Mutating a minibinder against an arsenate reductase family protein

The target was an arsenate reductase family protein from Pareuzebyella sediminis.

Target sequence: MPEIATSEWEIVLFYNPNHPGSQKTLAYAMGEGLPLRDVDIIKNQFTGTQLEELAGRLGLPIDGLVNKEHPHYDKHYANADFDDEGWIKIMRKNPVLIKEPIAIRGHKAIIVNTPSDLSRL

Starting binder sequence: SPRSYRELARRALRVLRAIPDDSDEFGELVDAVEAFANDTEEDPGDEDVFYQLLWLAIEFARENGRLADLPAALRA

The two are predicted to dock like this:
């Protein structure tokens, strides 16, 4: 079984309920009637293997999941030289640093920049 | 045909009116959704206002175990 359960029949939306971009994306998906399963990434900590799978589905290195424009990153990690395990530990400790929202349908994953990006799935 | 955001707000309002929440914050949301739904003039900002209101509705519906009622009402 994959570490992240997905299907062709629904969009899985990983979101942060405290961020306006995530808020708008979730509301848009619901208002458009898209088949949706939402996952609050602050309350539901990713495992290390889930982060590896997520990066792989997005076609990114593991540190590609980190929002390096986040003030917390700039304050604490701007000079860091971590390996993959190090980045995983940082993201698990600081889920606000994970790029969001992320949407997955079947085998296709995207980082959502605007809600209409969901049409690509 | 495309649905208006005001019609969608009226559908969401039916779900909100079934929620037994007596907080001032919830009352303010219900009043705002009702005002939006009943406004006689559509304008270019309606989408943004609707999704801001819908996000708040989602949070209250989730807290009250009624989240599934929102997509059902919006599809009707």

All structures and binding effects here were computed rather than measured, and may be mistaken.

The first candidate, Y51K+R62Q+L67K+L74M, was predicted to bind far worse than the starting design. On the binder's third helix, Tyr51 had packed against target Ala27 and Tyr28 and hydrogen-bonded to Glu32, while Arg62 had a hydrogen bond to target Tyr15 and a salt bridge to Asp38. Leu67 and Leu74, on the fourth helix, had covered target Met30. The candidate could not be placed reliably, perhaps because it gave up a ring, an ion pair and nonpolar cover together.

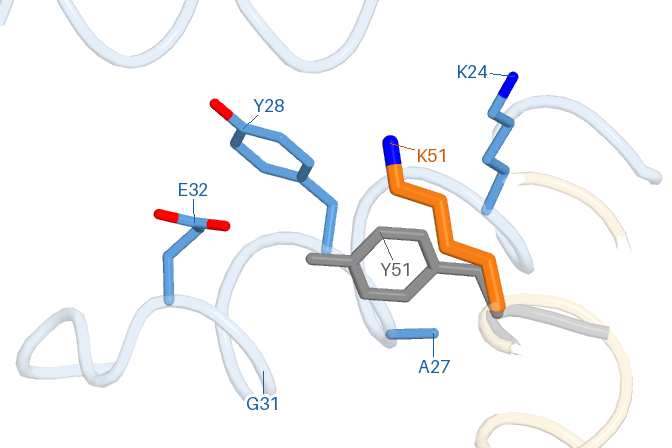
Y51K overlaid on the earlier pose, with the old side chain gray, the new one orange and target residues, including Ala27, Tyr28 and Glu32, blue. In every panel, a dashed line is a polar contact in that particular model; a bond that most other predictions lack is treated as absent in the text.

Y51Q+L54E+W55Y+L74F also ranked far worse. Binder Leu54 had rested on target Ala27, and Trp55 against target Tyr15, Pro17, Gln23 and Leu26. No dependable binding mode remained. Glutamine and glutamate are poor partners for an alanine methyl group, although the blame could not be divided among the four mutations.

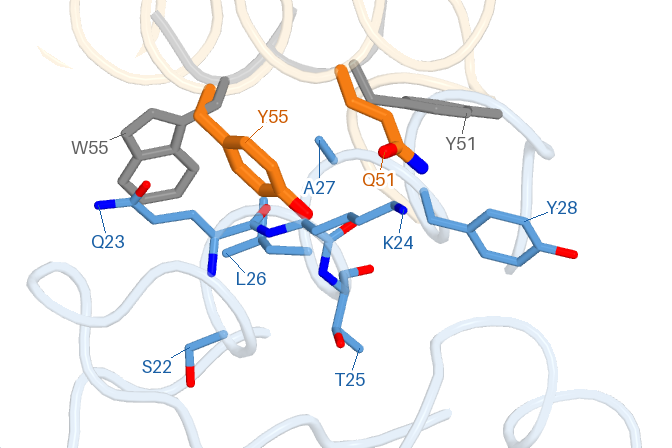
W55Y and Y51Q overlaid on the earlier pose, near target Gln23, Leu26, Ala27 and Tyr28.

With L8I+Y51I+L70R, predicted binding was much weaker. Leu8, on the binder's first helix, had only grazed target Gly31, whereas Leu70 on the fourth lay against target Met30. The new complex was uncertain. Isoleucine lacks the reach and hydroxyl of Tyr51, and arginine brings charge to a nonpolar contact, so either could have contributed.

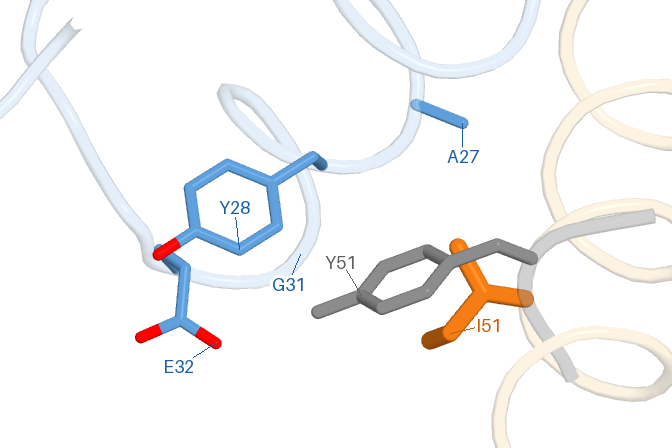
Y51I overlaid on the earlier pose, near target Ala27, Tyr28 and Glu32.

The pair Y51W+L54H was predicted to be severely damaging. Both binder positions had packed on target Ala27, and the candidate had no well-defined placement. A larger ring at 51 and a polar ring at 54 may have fitted poorly against a helix face whose small side chain invites close approach.

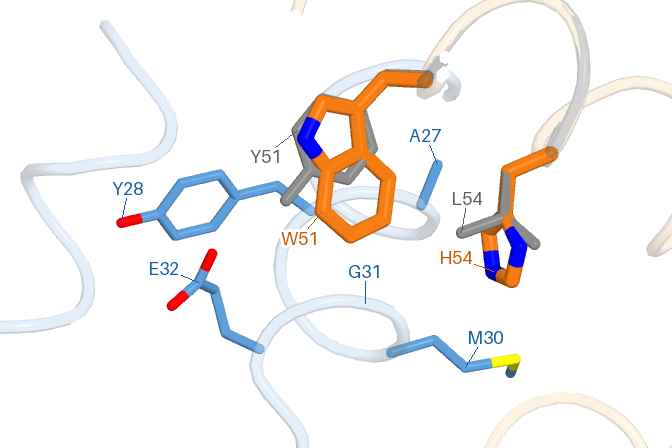
Y51W and L54H overlaid on the earlier pose, near target Ala27, Tyr28 and Met30.

E63A left predicted binding essentially unchanged. Although it followed Arg62 on the binder's third helix, neither the glutamate nor the alanine touched the target consistently, so the charge seemed dispensable. The starting sequence remained the working design.

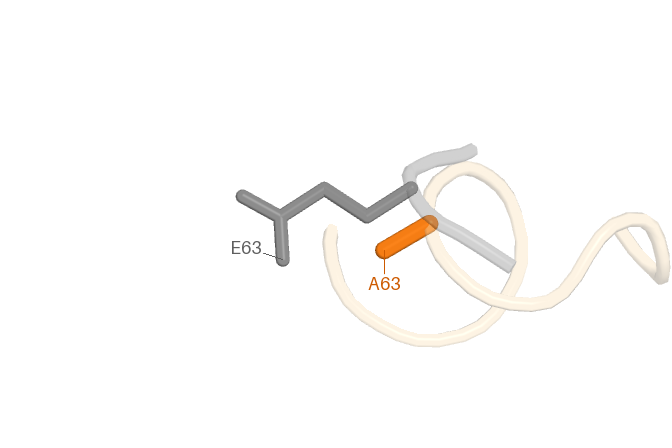
E63A, with no target residue near enough to show.

Predicted binding was greatly reduced by L54I+R62K, and the binder's position became unreliable. Isoleucine is as nonpolar as leucine but branches nearer the backbone, which may have altered the fit on target Ala27. Lysine keeps the charge but lacks the broad guanidinium group with which Arg62 had engaged target Tyr15 and Asp38. Even conservative mutations could evidently be costly in combination.

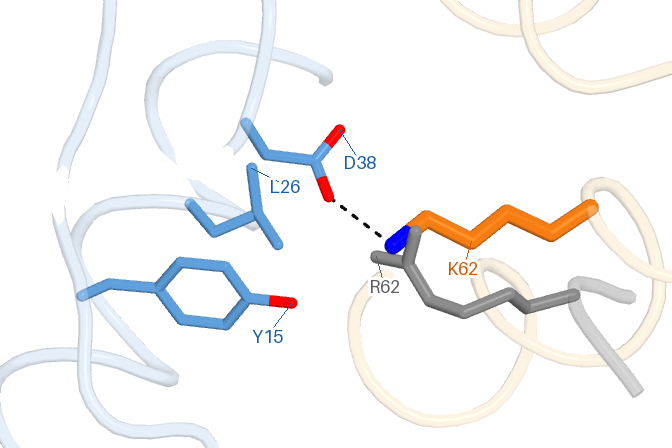
R62K beside target Tyr15, Leu26 and Asp38.

The single mutation I58Y was predicted to bind worse. Ile58, on the binder's third helix, had nestled among target Leu26, Ala27 and Met30, and with tyrosine no convincing complex emerged. The loss belonged to this position alone, suggesting that the site suited a compact aliphatic side chain better than a long ring with a polar tip.

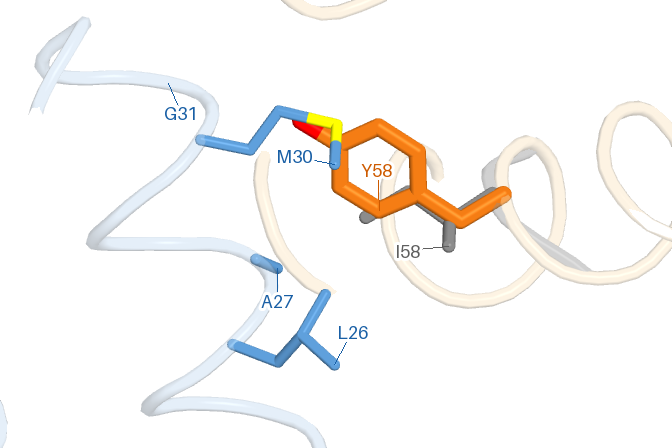
I58Y overlaid on the earlier pose, near target Leu26, Ala27 and Met30.

E59V ranked better and became the working design. Neither glutamate nor valine at this third-helix position made a persistent contact with the target, so the interface offered no direct explanation. Removing a negative charge may have changed the binder's own packing or electrostatics.

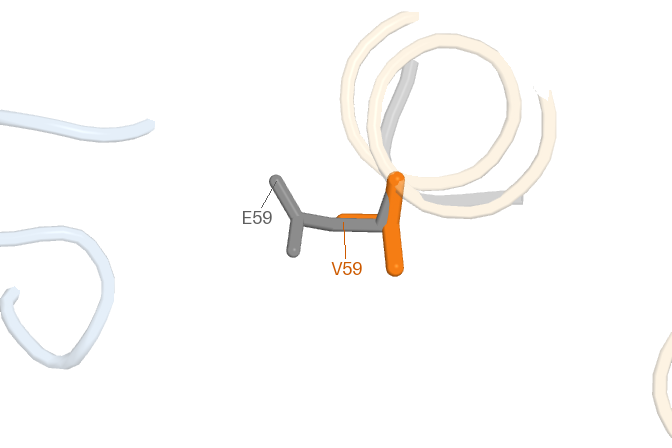
E59V, with no target residue near enough to show.

Y51F+L54F+R62L was predicted to bind far worse than this working design, and gave no trustworthy arrangement of the two proteins. Phenylalanine at 51 lacked the hydroxyl for bonding to target Glu32, and at 54 it added bulk over target Ala27. Leucine at 62 could not pair with target Asp38. Greater hydrophobicity was apparently no substitute for shape and polar pairing.

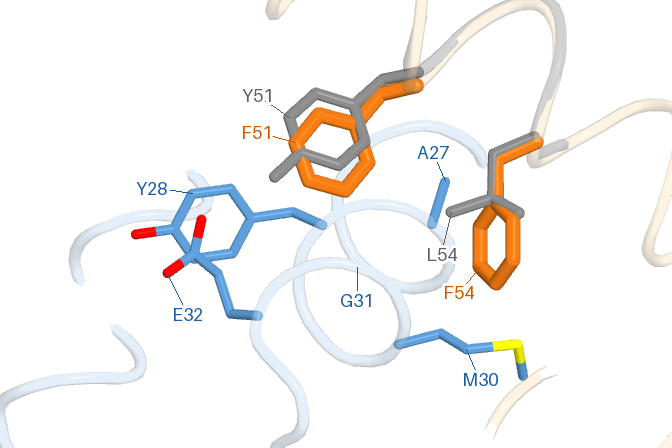
Y51F and L54F overlaid on the earlier pose, near target Ala27, Tyr28 and Glu32.

For R3Y+D48Q+L74D, predicted binding was again much weaker. Arg3, in the binder's N-terminal loop, had packed against target Glu32 and formed a salt bridge with it, and Asp48 on the third helix had paired with target Lys24. The mutations removed both binder charges and put a carboxylate where Leu74 had met target Met30. Any of these might explain why the candidate could not be positioned with confidence.

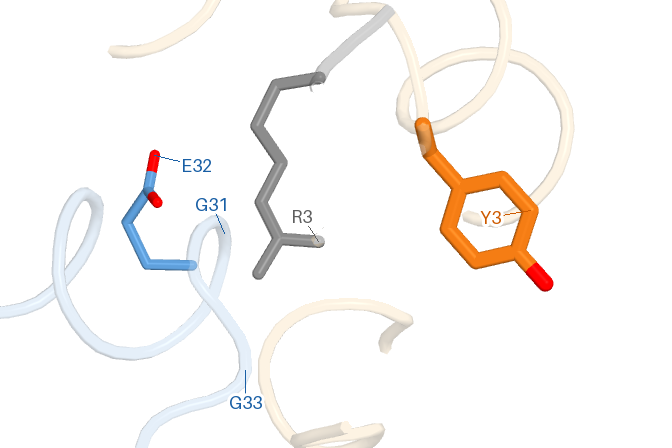
R3Y overlaid on the earlier pose, near target Gly31, Glu32 and Gly33.

Y51K+L54P ranked far worse, with no reliable binding geometry. Lysine removed the ring that had lain on target Ala27 and Tyr28. Proline, replacing the leucine on target Ala27, cannot donate a backbone hydrogen bond and may have distorted the helix that carried much of the interface.

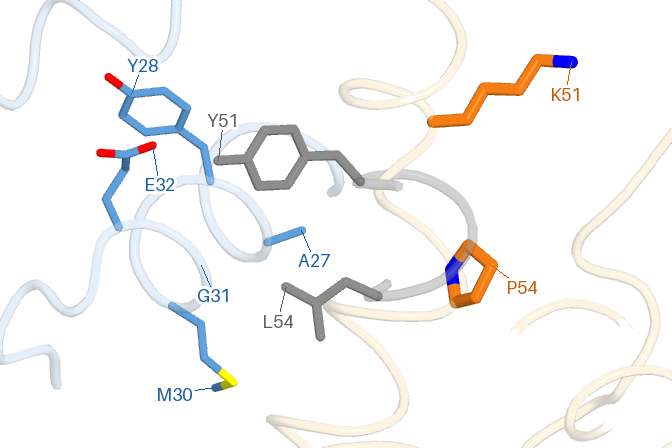
Y51K and L54P overlaid on the earlier pose, near target Ala27, Tyr28 and Glu32.

P2R+R3K+E42P+W55Y was predicted to be advantageous, and all four mutations entered the working design. Binder Tyr55 kept the tryptophan's packing on target Gln23 and Leu26 and exchanged its packing on Tyr15 and Pro17 for a hydrogen bond to the Pro17 backbone. The loop residues Arg2, Lys3 and Pro42 made no lasting target contacts, so the salt bridge from position 3 was gone. At target Met30, binder Leu67 gained contact and Leu74 lost it.

The new hydrogen bond was a plausible benefit, but it was not tested alone. W55Y had also appeared in the second candidate, whose poor result therefore probably arose from the accompanying mutations.

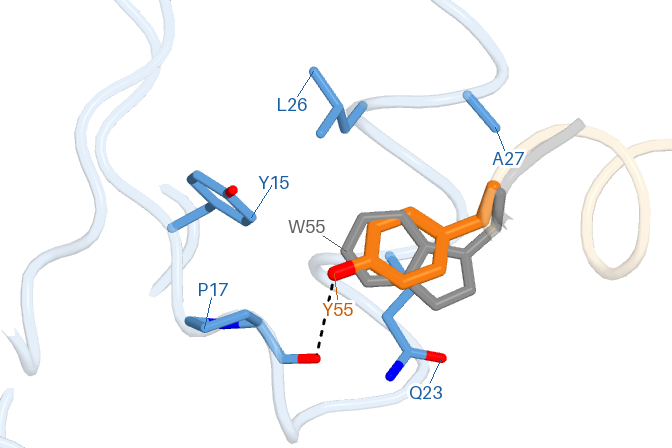
W55Y beside target Tyr15, Pro17, Gln23 and Leu26.

Predicted binding was improved by G27A+D39S+P71A, which was carried forward. Binder positions 27, in the second helix, and 39, in a loop, had no regular target contact before or after. Ala71 packed on target Met30 as proline had, Leu74 returned to that methionine, and binder Arg75 settled against target Gly33. Alanine favors helices more than glycine or proline does, so the group may have steadied the fold and helped seat the fourth helix.

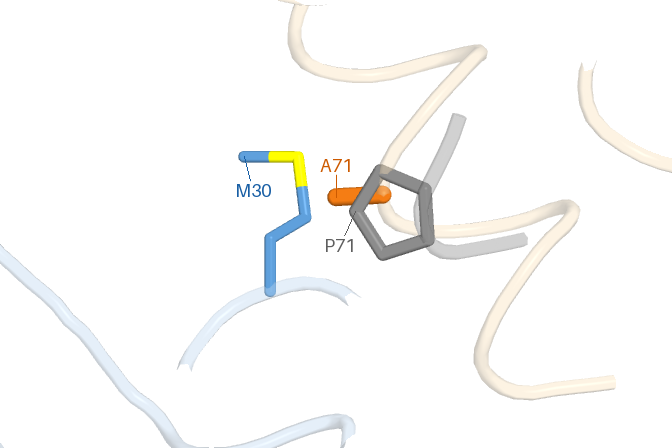
P71A beside target Met30.

L70P+A71K+R75Y was predicted to be strongly damaging. The new fourth-helix residues all touched the target, with Pro70 and Lys71 on Met30 and Tyr75 on Glu32 and Gly33. Elsewhere, however, binder Ile58 lost target Leu26 and Leu67 lost target Met30. The proline or the longer lysine may have shifted the helix, and contacts at the edge apparently did not repay the loss of central packing.

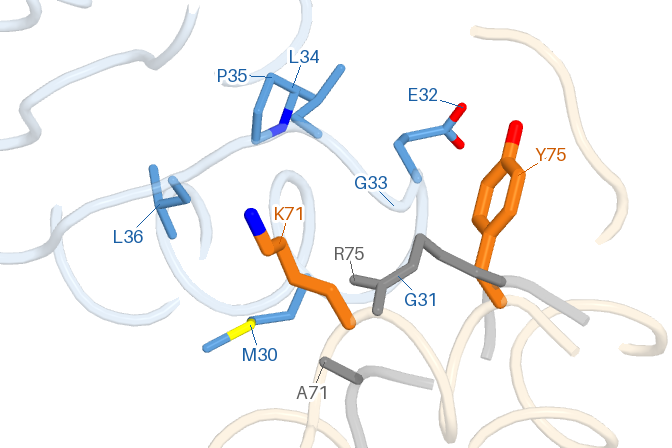
R75Y and A71K near target Met30, Glu32 and Gly33.

S1P+P20D was predicted to bind better and became the working design. Both positions lay in binder loops and had no stable contact with the target in either form. The contacts did not account for the gain, which may have reflected loop conformation.

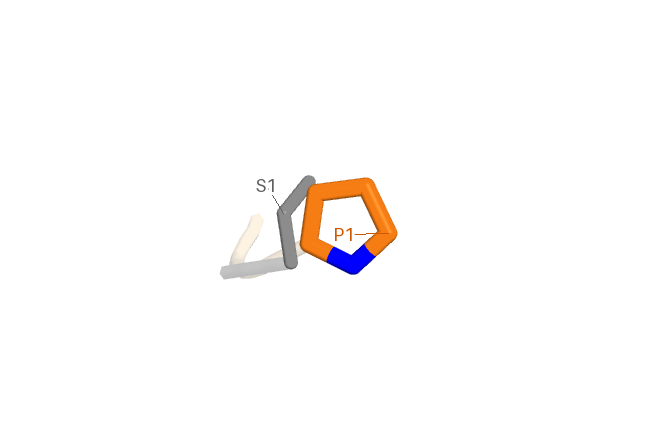
S1P, with no target residue near enough to show.

G45S+Q52A+A68D was predicted to be tolerated, ranking about level with the working design, and was not retained. Binder positions 45 and 52 on the third helix and 68 on the fourth made no sustained target contact with either old or new side chains. Like position 63, they seemed to have some freedom despite lying on the binding helices.

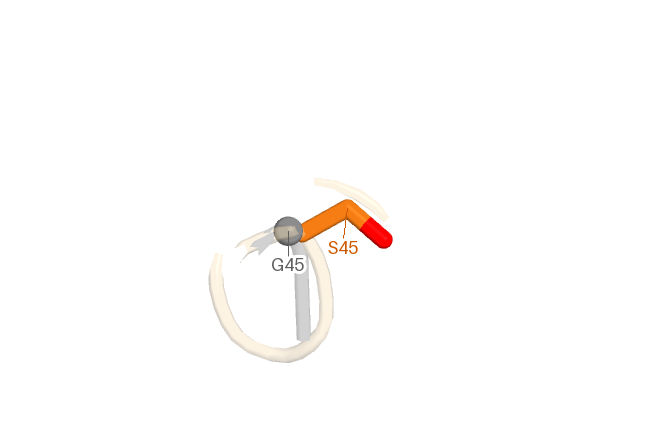
G45S, with no target residue near enough to show.

L54F+L67F+R75L ranked far worse. Binder Phe54 still packed on target Ala27 and Phe67 on target Met30, while Leu75 lay against target Gly33, which the arginine by then only brushed. Binder Leu8 gained contact with target Gly31, but Ala71 lost Met30. The larger rings may have changed how the helices sat, preserving contact while worsening the fit.

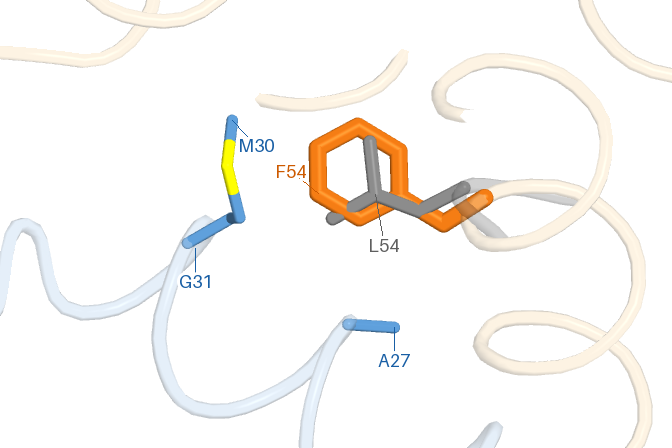
L54F beside target Ala27, Met30 and Gly31.

With A27G+L54Q, predicted binding was much weaker. The first mutation restored glycine in the binder's second helix, still without steady target contact, and may have made that helix less stable. Binder Gln54 continued to pack on the target's Ala27, but offered a polar amide to a methyl group that cannot hydrogen-bond. The two effects could not be separated.

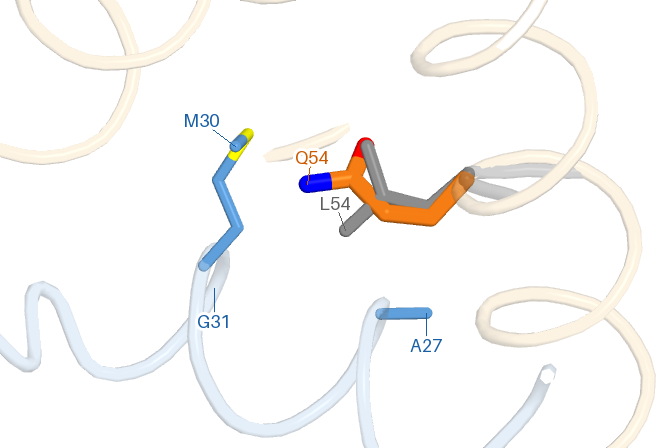
L54Q beside target Ala27, Met30 and Gly31.

The best design overall was thus the one obtained with S1P+P20D. It carried S1P+P2R+R3K+P20D+G27A+D39S+E42P+W55Y+E59V+P71A, ranked far better than the starting design and had a confidently predicted interface.

Final binder sequence: PRKSYRELARRALRVLRAIDDDSDEFAELVDAVEAFANSTEPDPGDEDVFYQLLYLAIVFARENGRLADLAAALRA

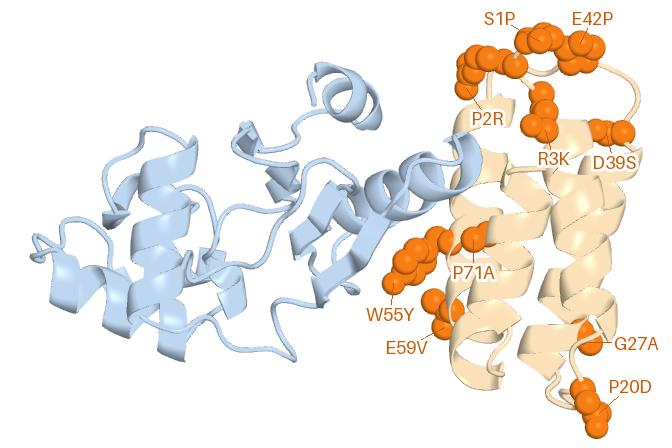
The final complex, with the target pale blue, the binder pale orange and side chains that differ from the start shown as orange spheres.

The predictions favored a binder that covered the target helix from Gln23 to Met30 with closely fitted side chains. These were the aromatic Tyr51 on target Lys24, Ala27 and Tyr28, the aliphatic Leu54 on Ala27, and the compact Ile58 on Leu26, Ala27 and Met30. At binder position 55 they favored a ring that packed on target Gln23 and Leu26, with tyrosine also bonding to the Pro17 backbone. Nonpolar Leu67, Leu70, Ala71 and Leu74 from the fourth helix surrounded target Met30.

Around this core, the favored design matched charges, pairing binder Glu47 and Asp48 with target Lys24, binder Arg62 with target Asp38, and binder Arg2 with target Glu32. The Arg2 pairing had not been steady when that residue was introduced, and the original hydrogen bonds from Tyr51 and Arg62 were absent from the final model, so these polar details were less certain.

The predictions disfavored tyrosine at 58 and every candidate that replaced Tyr51, Leu54 or Arg62, although those three were never changed alone. They also argued, from combined mutations, against new prolines in the binding helices and against charge or extra bulk around target Met30. The predicted gains came with the central side chains preserved, modest changes at 55 and 71, and mutations outside the direct interface.